# Nanobody substitutions against a Spirochaetota Hpt domain-containing protein

The target was an Hpt domain-containing protein from Spirochaetota.

Target sequence: MMTVNTAEALARLDDDREIYEELIEAFLQDSPADMNNLRTAVSALDMVKIAYHAHKIKGAALTLGAERLSNCAEILEKAARKEEAADYPALFRDMEAEYTTAAEELASFNRSR

Starting nanobody, numbered sequentially along the chain: EVQLVESGGGLVQAGGSLRLSCAASGFTVSNALTYWYRQAPGKEREWVAAIGTRGNIQYADSVKGRFTISRDNSKNTVYLQMNSLKPEDTAVYYCNVLRITSSGALADYWGQGTQVTVSS

The predicted pose of the binder on its target:
Amino acid sequence: MMTVNTAEALARLDDDREIYEELIEAFLQDSPADMNNLRTAVSALDMVKIAYHAHKIKGAALTLGAERLSNCAEILEKAARKEEAADYPALFRDMEAEYTTAAEELASFNRSR
Amino acid sequence: EVQLVESGGGLVQAGGSLRLSCAASGFTVSNALTYWYRQAPGKEREWVAAIGTRGNIQYADSVKGRFTISRDNSKNTVYLQMNSLKPEDTAVYYCNVLRITSSGALADYWGQGTQVTVSS
């Protein structure tokens, strides 16, 4: 079962598949660096950088229909912005699992053309 | 090989103090995120204090103001100073170290634990 709702994301783009595929390509190109930066920020307990990189992934995920990834990213972002005492490695690992799943689904979507 | 050895536990009366040590070998503690966890009988393990690679510190609400985490890079050791101890602090205390591996994963390592018992 797919976790990315590509039909809903396409509908918001007036079914413009070319634009959606370009957004996917940009995400797949840029997001690995954001995930790496987030991992480093977590190891440093750097709340500002955690919030920043989680926010970027959340926005892109929401646009692409990756709602589970967006929800995990939002949890991590909000905890960091509030400077809550939390198990940030655990929150990051939840987000990383959803990121891996969503990224593979999005890559498959582009390959199916 | 990464090894973590906790020490400093023991029996103490309520209101007393203990200092726990987590001595590391096989890596440099300033390059890792360190958590102190505790687990009381019949309860789930919970984190109590953390120190990041850049020295940023967090405490759980239940210990804030009483516990202090610190790091001595010359001894490759992370400490937990526990003051104003309460019977509710009775638990096995573990240090947990998280490192970024060469593959980019966040790998964790655990010590064996040290028992802290606070009598009323």
């Amino acid at each position: 079962m797919m976790t990315v709702n590509t039909a809903e994301a396409l509908a918001r783009l007036d079914d413009d598949r070319e634009i959606y595929e370009e957004l996917i390509e940009a995400f797949l190109q840029d997001s690995p660096a954001d995930m790496n930066n987030l991992r480093t920020a977590v190891s440093a307990l750097d709340m500002v950088k955690i919030a920043y990189h989680a926010h970027k992934i959340k926005g892109a995920a929401l646009t692409l229909g990756a709602e589970r990834l967006s929800n995990c990213a939002e949890i991590l972002e909000k905890a960091a912005r509030k400077e809550e005492a939390a198990d940030y490695p655990a929150l990051f690992r939840d987000m990383e699992a959803e990121y891996t799943t969503a990224a593979e689904e999005l890559a498959s979507f582009n390959r199916s053309r | 090989e990464v090894q973590l050895v906790e020490s400093g536990g023991g029996l103490v009366q309520a209101g007393g103090s203990l200092r726990l040590s987590c001595a590391a070998s096989g890596f440099t503690v300033s390059n890792a995120l360190t958590y102190w966890y505790r687990q009381a009988p019949g309860k789930e393990r919970e984190w109590v204090a953390a120190i990041g690679t850049r020295g940023n510190i967090q405490y759980a609400d239940s210990v804030k103001g009483r516990f202090t985490i610190s790091r001595d890079n010359s001894k490759n050791t992370v400490y937990l100073q526990m003051n104003s101890l309460k019977p509710e602090d009775t638990a096995v205390y573990y240090c947990n170290v998280l490192r970024i591996t060469s593959s980019g994963a966040l790998a964790d390592y655990w010590g064996q634990g040290t028992q802290v018992t606070v009598s009323s």

All structures and changes in binding described here were computed, not measured.

## 1. G104E

G104E, in CDR3, was predicted to bind more tightly than the starting nanobody and became the current lead. Gly104 had offered only a backbone hydrogen bond to target Arg39. Glutamate kept that bond and added one to target Asn36 on the same helix, which probably explained the gain.

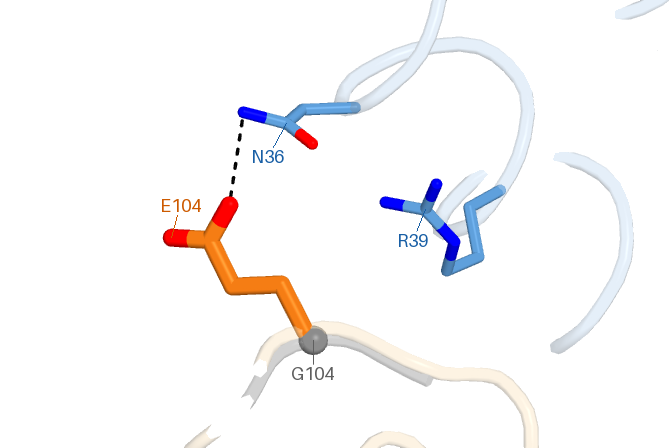
G104E beside target Asn36 and Arg39, with the old side chain gray, the new one orange and target residues blue. Throughout, dashed lines are the polar contacts of just the one model drawn; only those that persist from model to model count as bonds in the text.

## 2. I51N and R54I

Pairing I51N with R54I in CDR2 gave a candidate predicted to bind more weakly than the current lead. Position 51 only grazed target Leu45, before and after. Ile54 still lay against target Ala44, but gave up the arginine's salt bridge to target Asp46, along with its like-charge approach to target Lys49. This candidate alone could not separate the two substitutions.

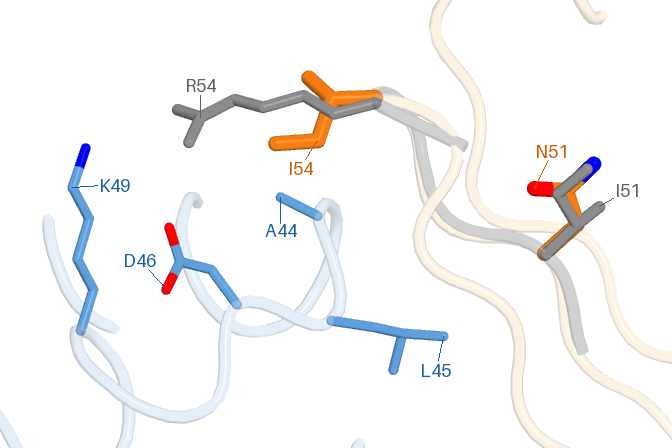
I51N and R54I with target Ala44, Leu45, Asp46 and Lys49.

## 3. Q58M

With Q58M in CDR2, the nanobody was predicted to bind about as tightly as before, and the current lead stayed. Gln58 had hydrogen-bonded to the target backbone at Glu84 and Ala86 while resting on Tyr88. Methionine kept the Tyr88 contact and traded the bonds for packing against target Leu45 and Ala85, apparently an even exchange.

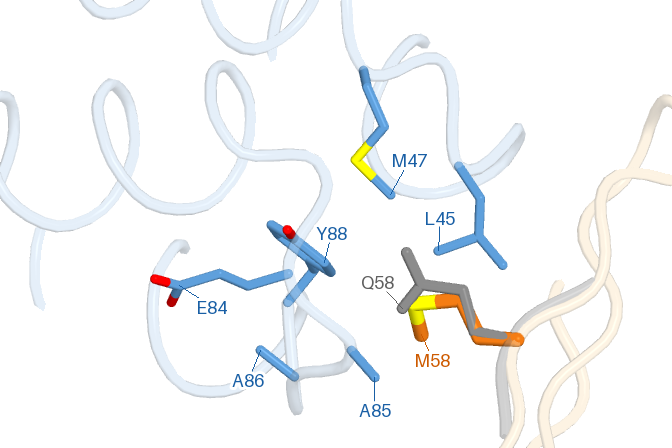
Q58M among target Leu45, Glu84, Ala85, Ala86 and Tyr88.

## 4. Q58K and E104G

The candidate carrying Q58K and the reversion E104G was predicted to bind far more weakly. It could not be placed reliably on the target, so its contacts were unknown. The reversion removed the side chain that reached target Asn36, but the starting design had docked with glycine there, which cast suspicion on Lys58 as well.

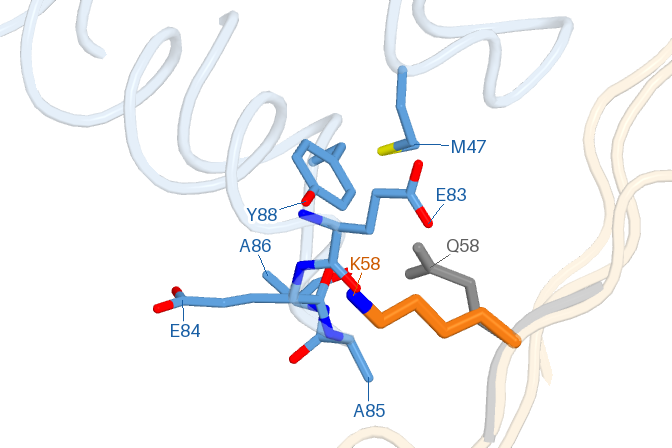
Q58K laid onto the current lead's pose, near target Glu84, Ala86 and Tyr88.

## 5. I51P

I51P was predicted to bind far more weakly, and the modelled complex was uncertain. Ile51 had hardly met target Leu45, so little direct contact was at stake. Proline lacks an amide hydrogen and restricts the backbone, and it may have distorted the strand leading into the CDR2 loop.

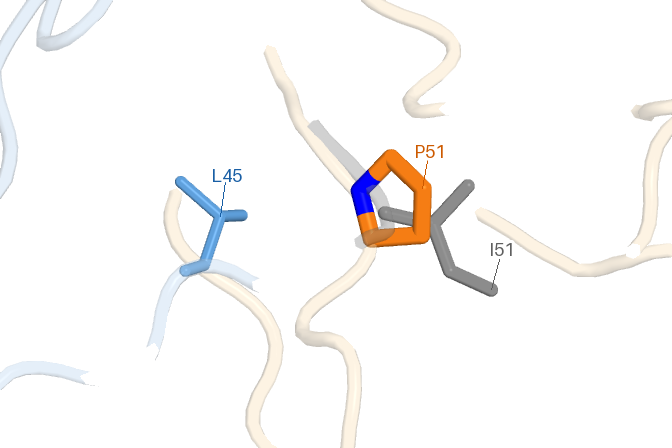
I51P superimposed on the current lead's pose, beside target Leu45.

## 6. T53H

T53H, in CDR2, gave a nanobody predicted to bind more weakly. Thr53 had sat against target Ser43, their backbones joined by a hydrogen bond. Histidine preserved this, added hydrogen bonds to target Ser43 and Ala44, and packed against Ala44, while binder Asp108 gained packing with target Arg93. These extra contacts did not explain the loss.

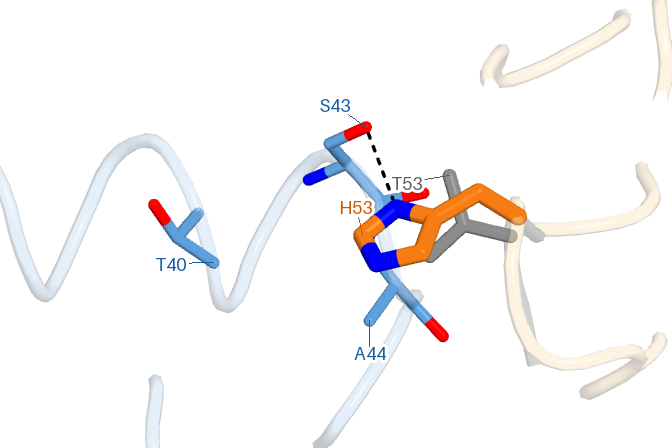
T53H with target Thr40, Ser43 and Ala44.

## 7. I51N

On its own, I51N was predicted to bind far more weakly. The marginal contact with target Leu45 persisted, and binder Tyr37 and Gln58 even gained packing against target Asp87 and Ala85, respectively. The cause may have been internal, with hydrophobic Ile51 supporting CDR2. Since candidate 2 had suffered less, R54I seemed to have softened the damage there.

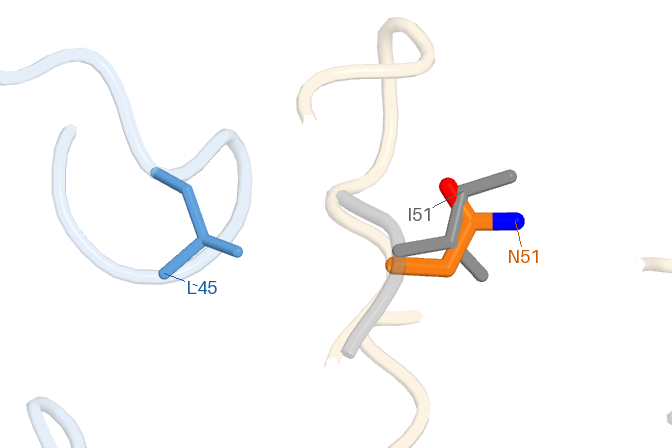
I51N next to target Leu45.

## 8. I100R and E104W

Together in CDR3, I100R and E104W were predicted to make the nanobody bind far more weakly, and no dependable pose emerged. Ile100 had lain against target Arg39 and Thr40, so an arginine there might have been repelled by Arg39. Tryptophan replaced the glutamate that bonded to target Asn36. Either change, or both, could have been responsible.

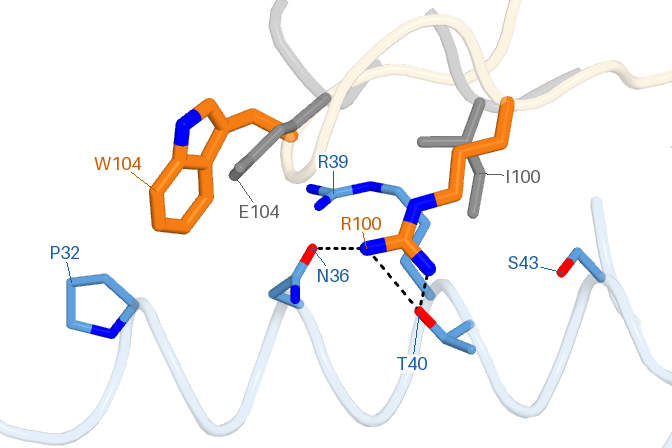
I100R and E104W near target Asn36, Arg39 and Thr40.

## 9. T53I

The T53I candidate was predicted to bind far more weakly. Isoleucine retained the backbone bond and packing with target Ser43 and also reached target Ala44, leaving no lost contact to blame. Both residues are beta-branched, so threonine's smaller size or its hydroxyl may have mattered.

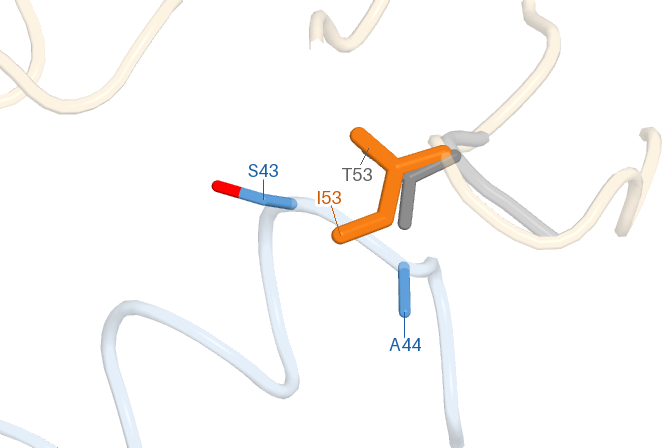
T53I beside target Ser43 and Ala44.

## 10. T53V and Q58H

Combining T53V with Q58H produced a candidate predicted to bind far more weakly, with no trustworthy placement on the target. Valine replaced the threonine hydroxyl with a methyl near target Ser43. Histidine might not have reproduced glutamine's bonds to the target backbone at Glu84 and Ala86. Their separate effects remained unresolved.

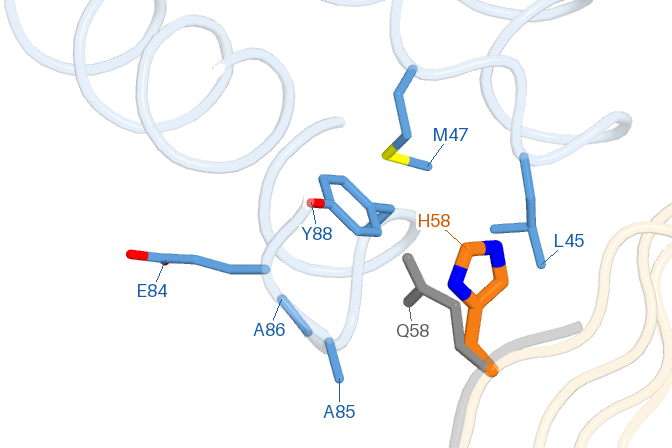
Q58H laid onto the current lead's pose, near target Leu45, Glu84, Ala86 and Tyr88.

## 11. R54E and D108E

With R54E in CDR2 and D108E in CDR3, the nanobody was predicted to bind more tightly, and both substitutions entered the current lead. Glu54 kept the packing against target Ala44 and ended the like-charge pairing with target Lys49, but now sat near target Asp46, arginine's former salt-bridge partner. Asp108 had formed a salt bridge with target Arg93, which Glu108 scarcely reached.

With two salt bridges gone, the contacts did not readily explain the gain. Relief of repulsion from Lys49 would fit the apparent benefit of R54I, but neither substitution was tested alone.

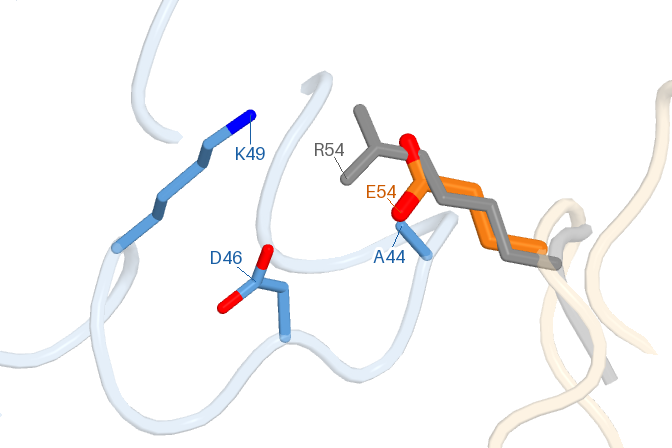
R54E with target Ala44, Asp46 and Lys49.

## 12. L98H

L98H, in CDR3, was predicted to bind more tightly and was carried forward into the current lead. Leucine had simply rested against target Pro89. Histidine did the same while hydrogen-bonding to target Arg93, so a ring able both to pack and to accept a bond seemed well suited here. Binder Gln58 and Leu106 also gained packing against target Ala85 and Arg93, respectively.

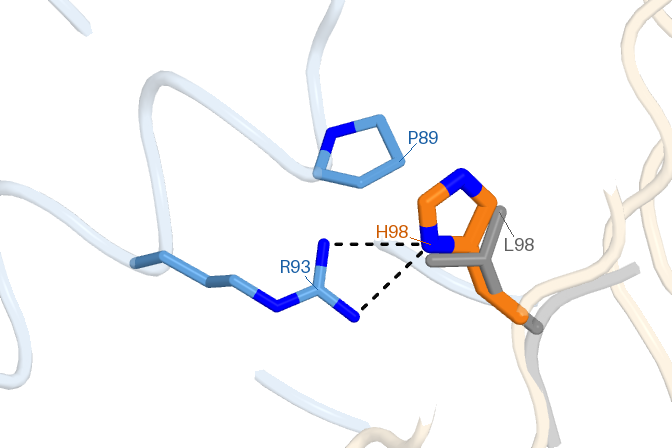
L98H beside target Pro89 and Arg93.

## 13. T53W

The nanobody bearing T53W was predicted to bind more weakly than the current lead. Tryptophan kept threonine's contacts with target Ser43, spread onto Thr40 and Ala44 of that helix, and added hydrogen bonds to Ser43 and the Thr40 backbone. As with histidine and isoleucine, a larger residue touched more of the target yet fared worse, perhaps because its bulk strained the loop.

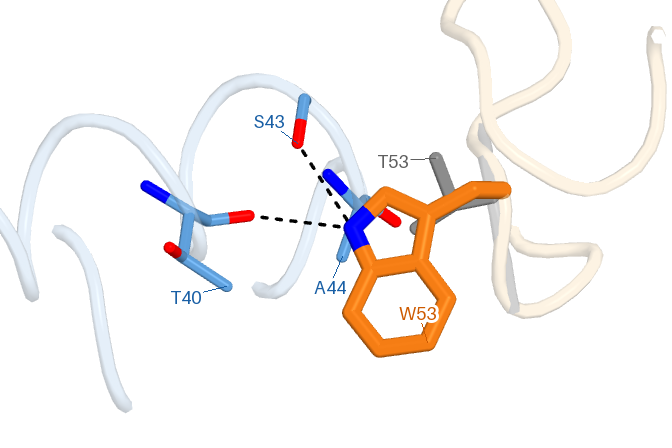
T53W with target Thr40, Ser43 and Ala44.

## 14. Y35H

Y35H, in CDR1, was predicted to bind far more weakly. Tyr35 had hydrogen-bonded to the target backbone at Ala86 and Tyr88 and packed against target Asp87 and Pro89. Histidine kept only the Pro89 contact, probably being too short to reach that backbone. Binder Gln58 also lost its contacts with target Ala85, Ala86 and Tyr88, suggesting that tyrosine helped seat this whole stretch.

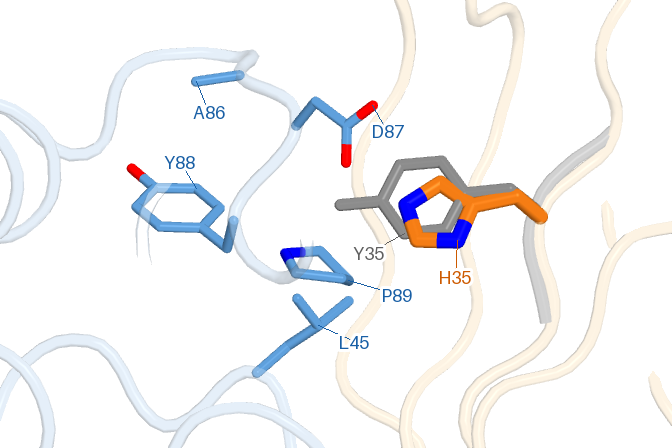
Y35H among target Ala86, Asp87, Tyr88 and Pro89.

## 15. E108Y

Introducing E108Y gave a candidate predicted to bind far more weakly. Where glutamate had only brushed target Arg93, tyrosine packed against it and formed a hydrogen bond, and binder Thr53 gained a bond to the target backbone at Ser43. However, binder His98 lost its bond to Arg93, and binder Leu106 lost both its backbone bond and its packing there. Tyrosine seemed to have displaced more valuable partners of that arginine.

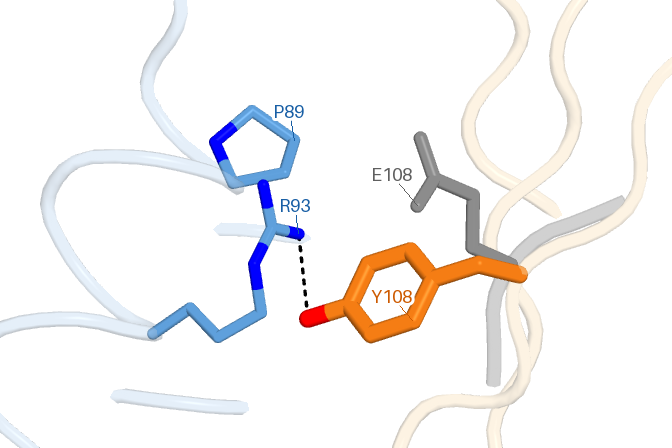
E108Y near target Pro89 and Arg93.

## 16. Y35L

The Y35L candidate was predicted to bind more weakly. Of tyrosine's contacts, leucine retained only target Pro89, and binder Gln58 lost its hold on target Glu84, Ala85 and Ala86. Binder Tyr37 and Trp47 gained packing against target Asp87, and binder Glu108 formed a salt bridge with target Arg93, which may have made the loss milder than with histidine.

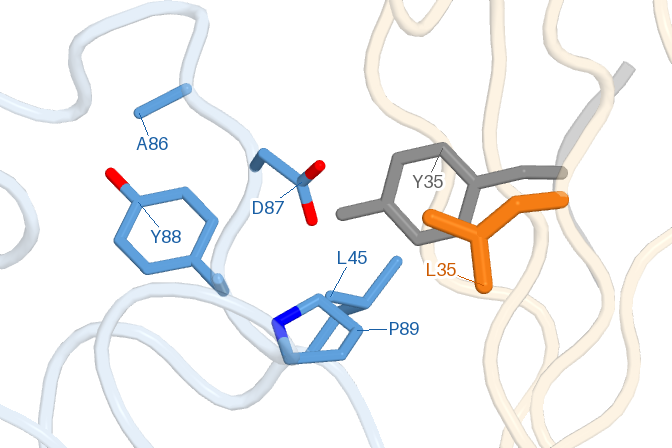
Y35L among target Ala86, Asp87, Tyr88 and Pro89.

## The final design and what the predictions favored

The best design was candidate 12, carrying R54E, L98H, G104E and D108E. It was predicted to bind far more tightly than the starting nanobody, with a confidently modelled interface.

Final sequence: EVQLVESGGGLVQAGGSLRLSCAASGFTVSNALTYWYRQAPGKEREWVAAIGTEGNIQYADSVKGRFTISRDNSKNTVYLQMNSLKPEDTAVYYCNVHRITSSEALAEYWGQGTQVTVSS

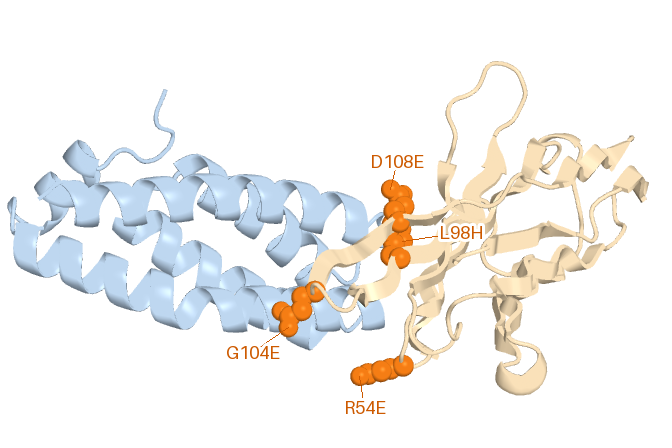
The final complex, with the target pale blue, the binder pale orange and side chains that differ from the start as orange spheres.

Along the target's stretch from Glu84 to Pro89, the predictions favored side chains that could reach its backbone, particularly binder Tyr35. Binder Gln58 bonded there too, although methionine's packing served about equally well. Framework Tyr37 and Trp47 supported this patch, while binder Leu33 and Asn56 covered target Leu45 and its neighbors; none of these four was varied.

On the target's helices, the predictions favored a small, polar threonine at binder position 53 against Ser43, glutamate at 104 for Asn36, and histidine at 98 for Pro89 and Arg93. Binder Ile100 and Leu106 supplied nonpolar packing around target Arg39. Glutamates at 54 and 108 were favored as a pair.

The predictions disfavored proline or asparagine in place of binder Ile51, larger residues at 53, shorter ones at 35, and a tyrosine at 108 competing for target Arg93. Added contacts were a poor guide by themselves: the two single substitutions that improved predicted binding each added a hydrogen bond while keeping that position's existing contact, yet at position 53 even that was not enough.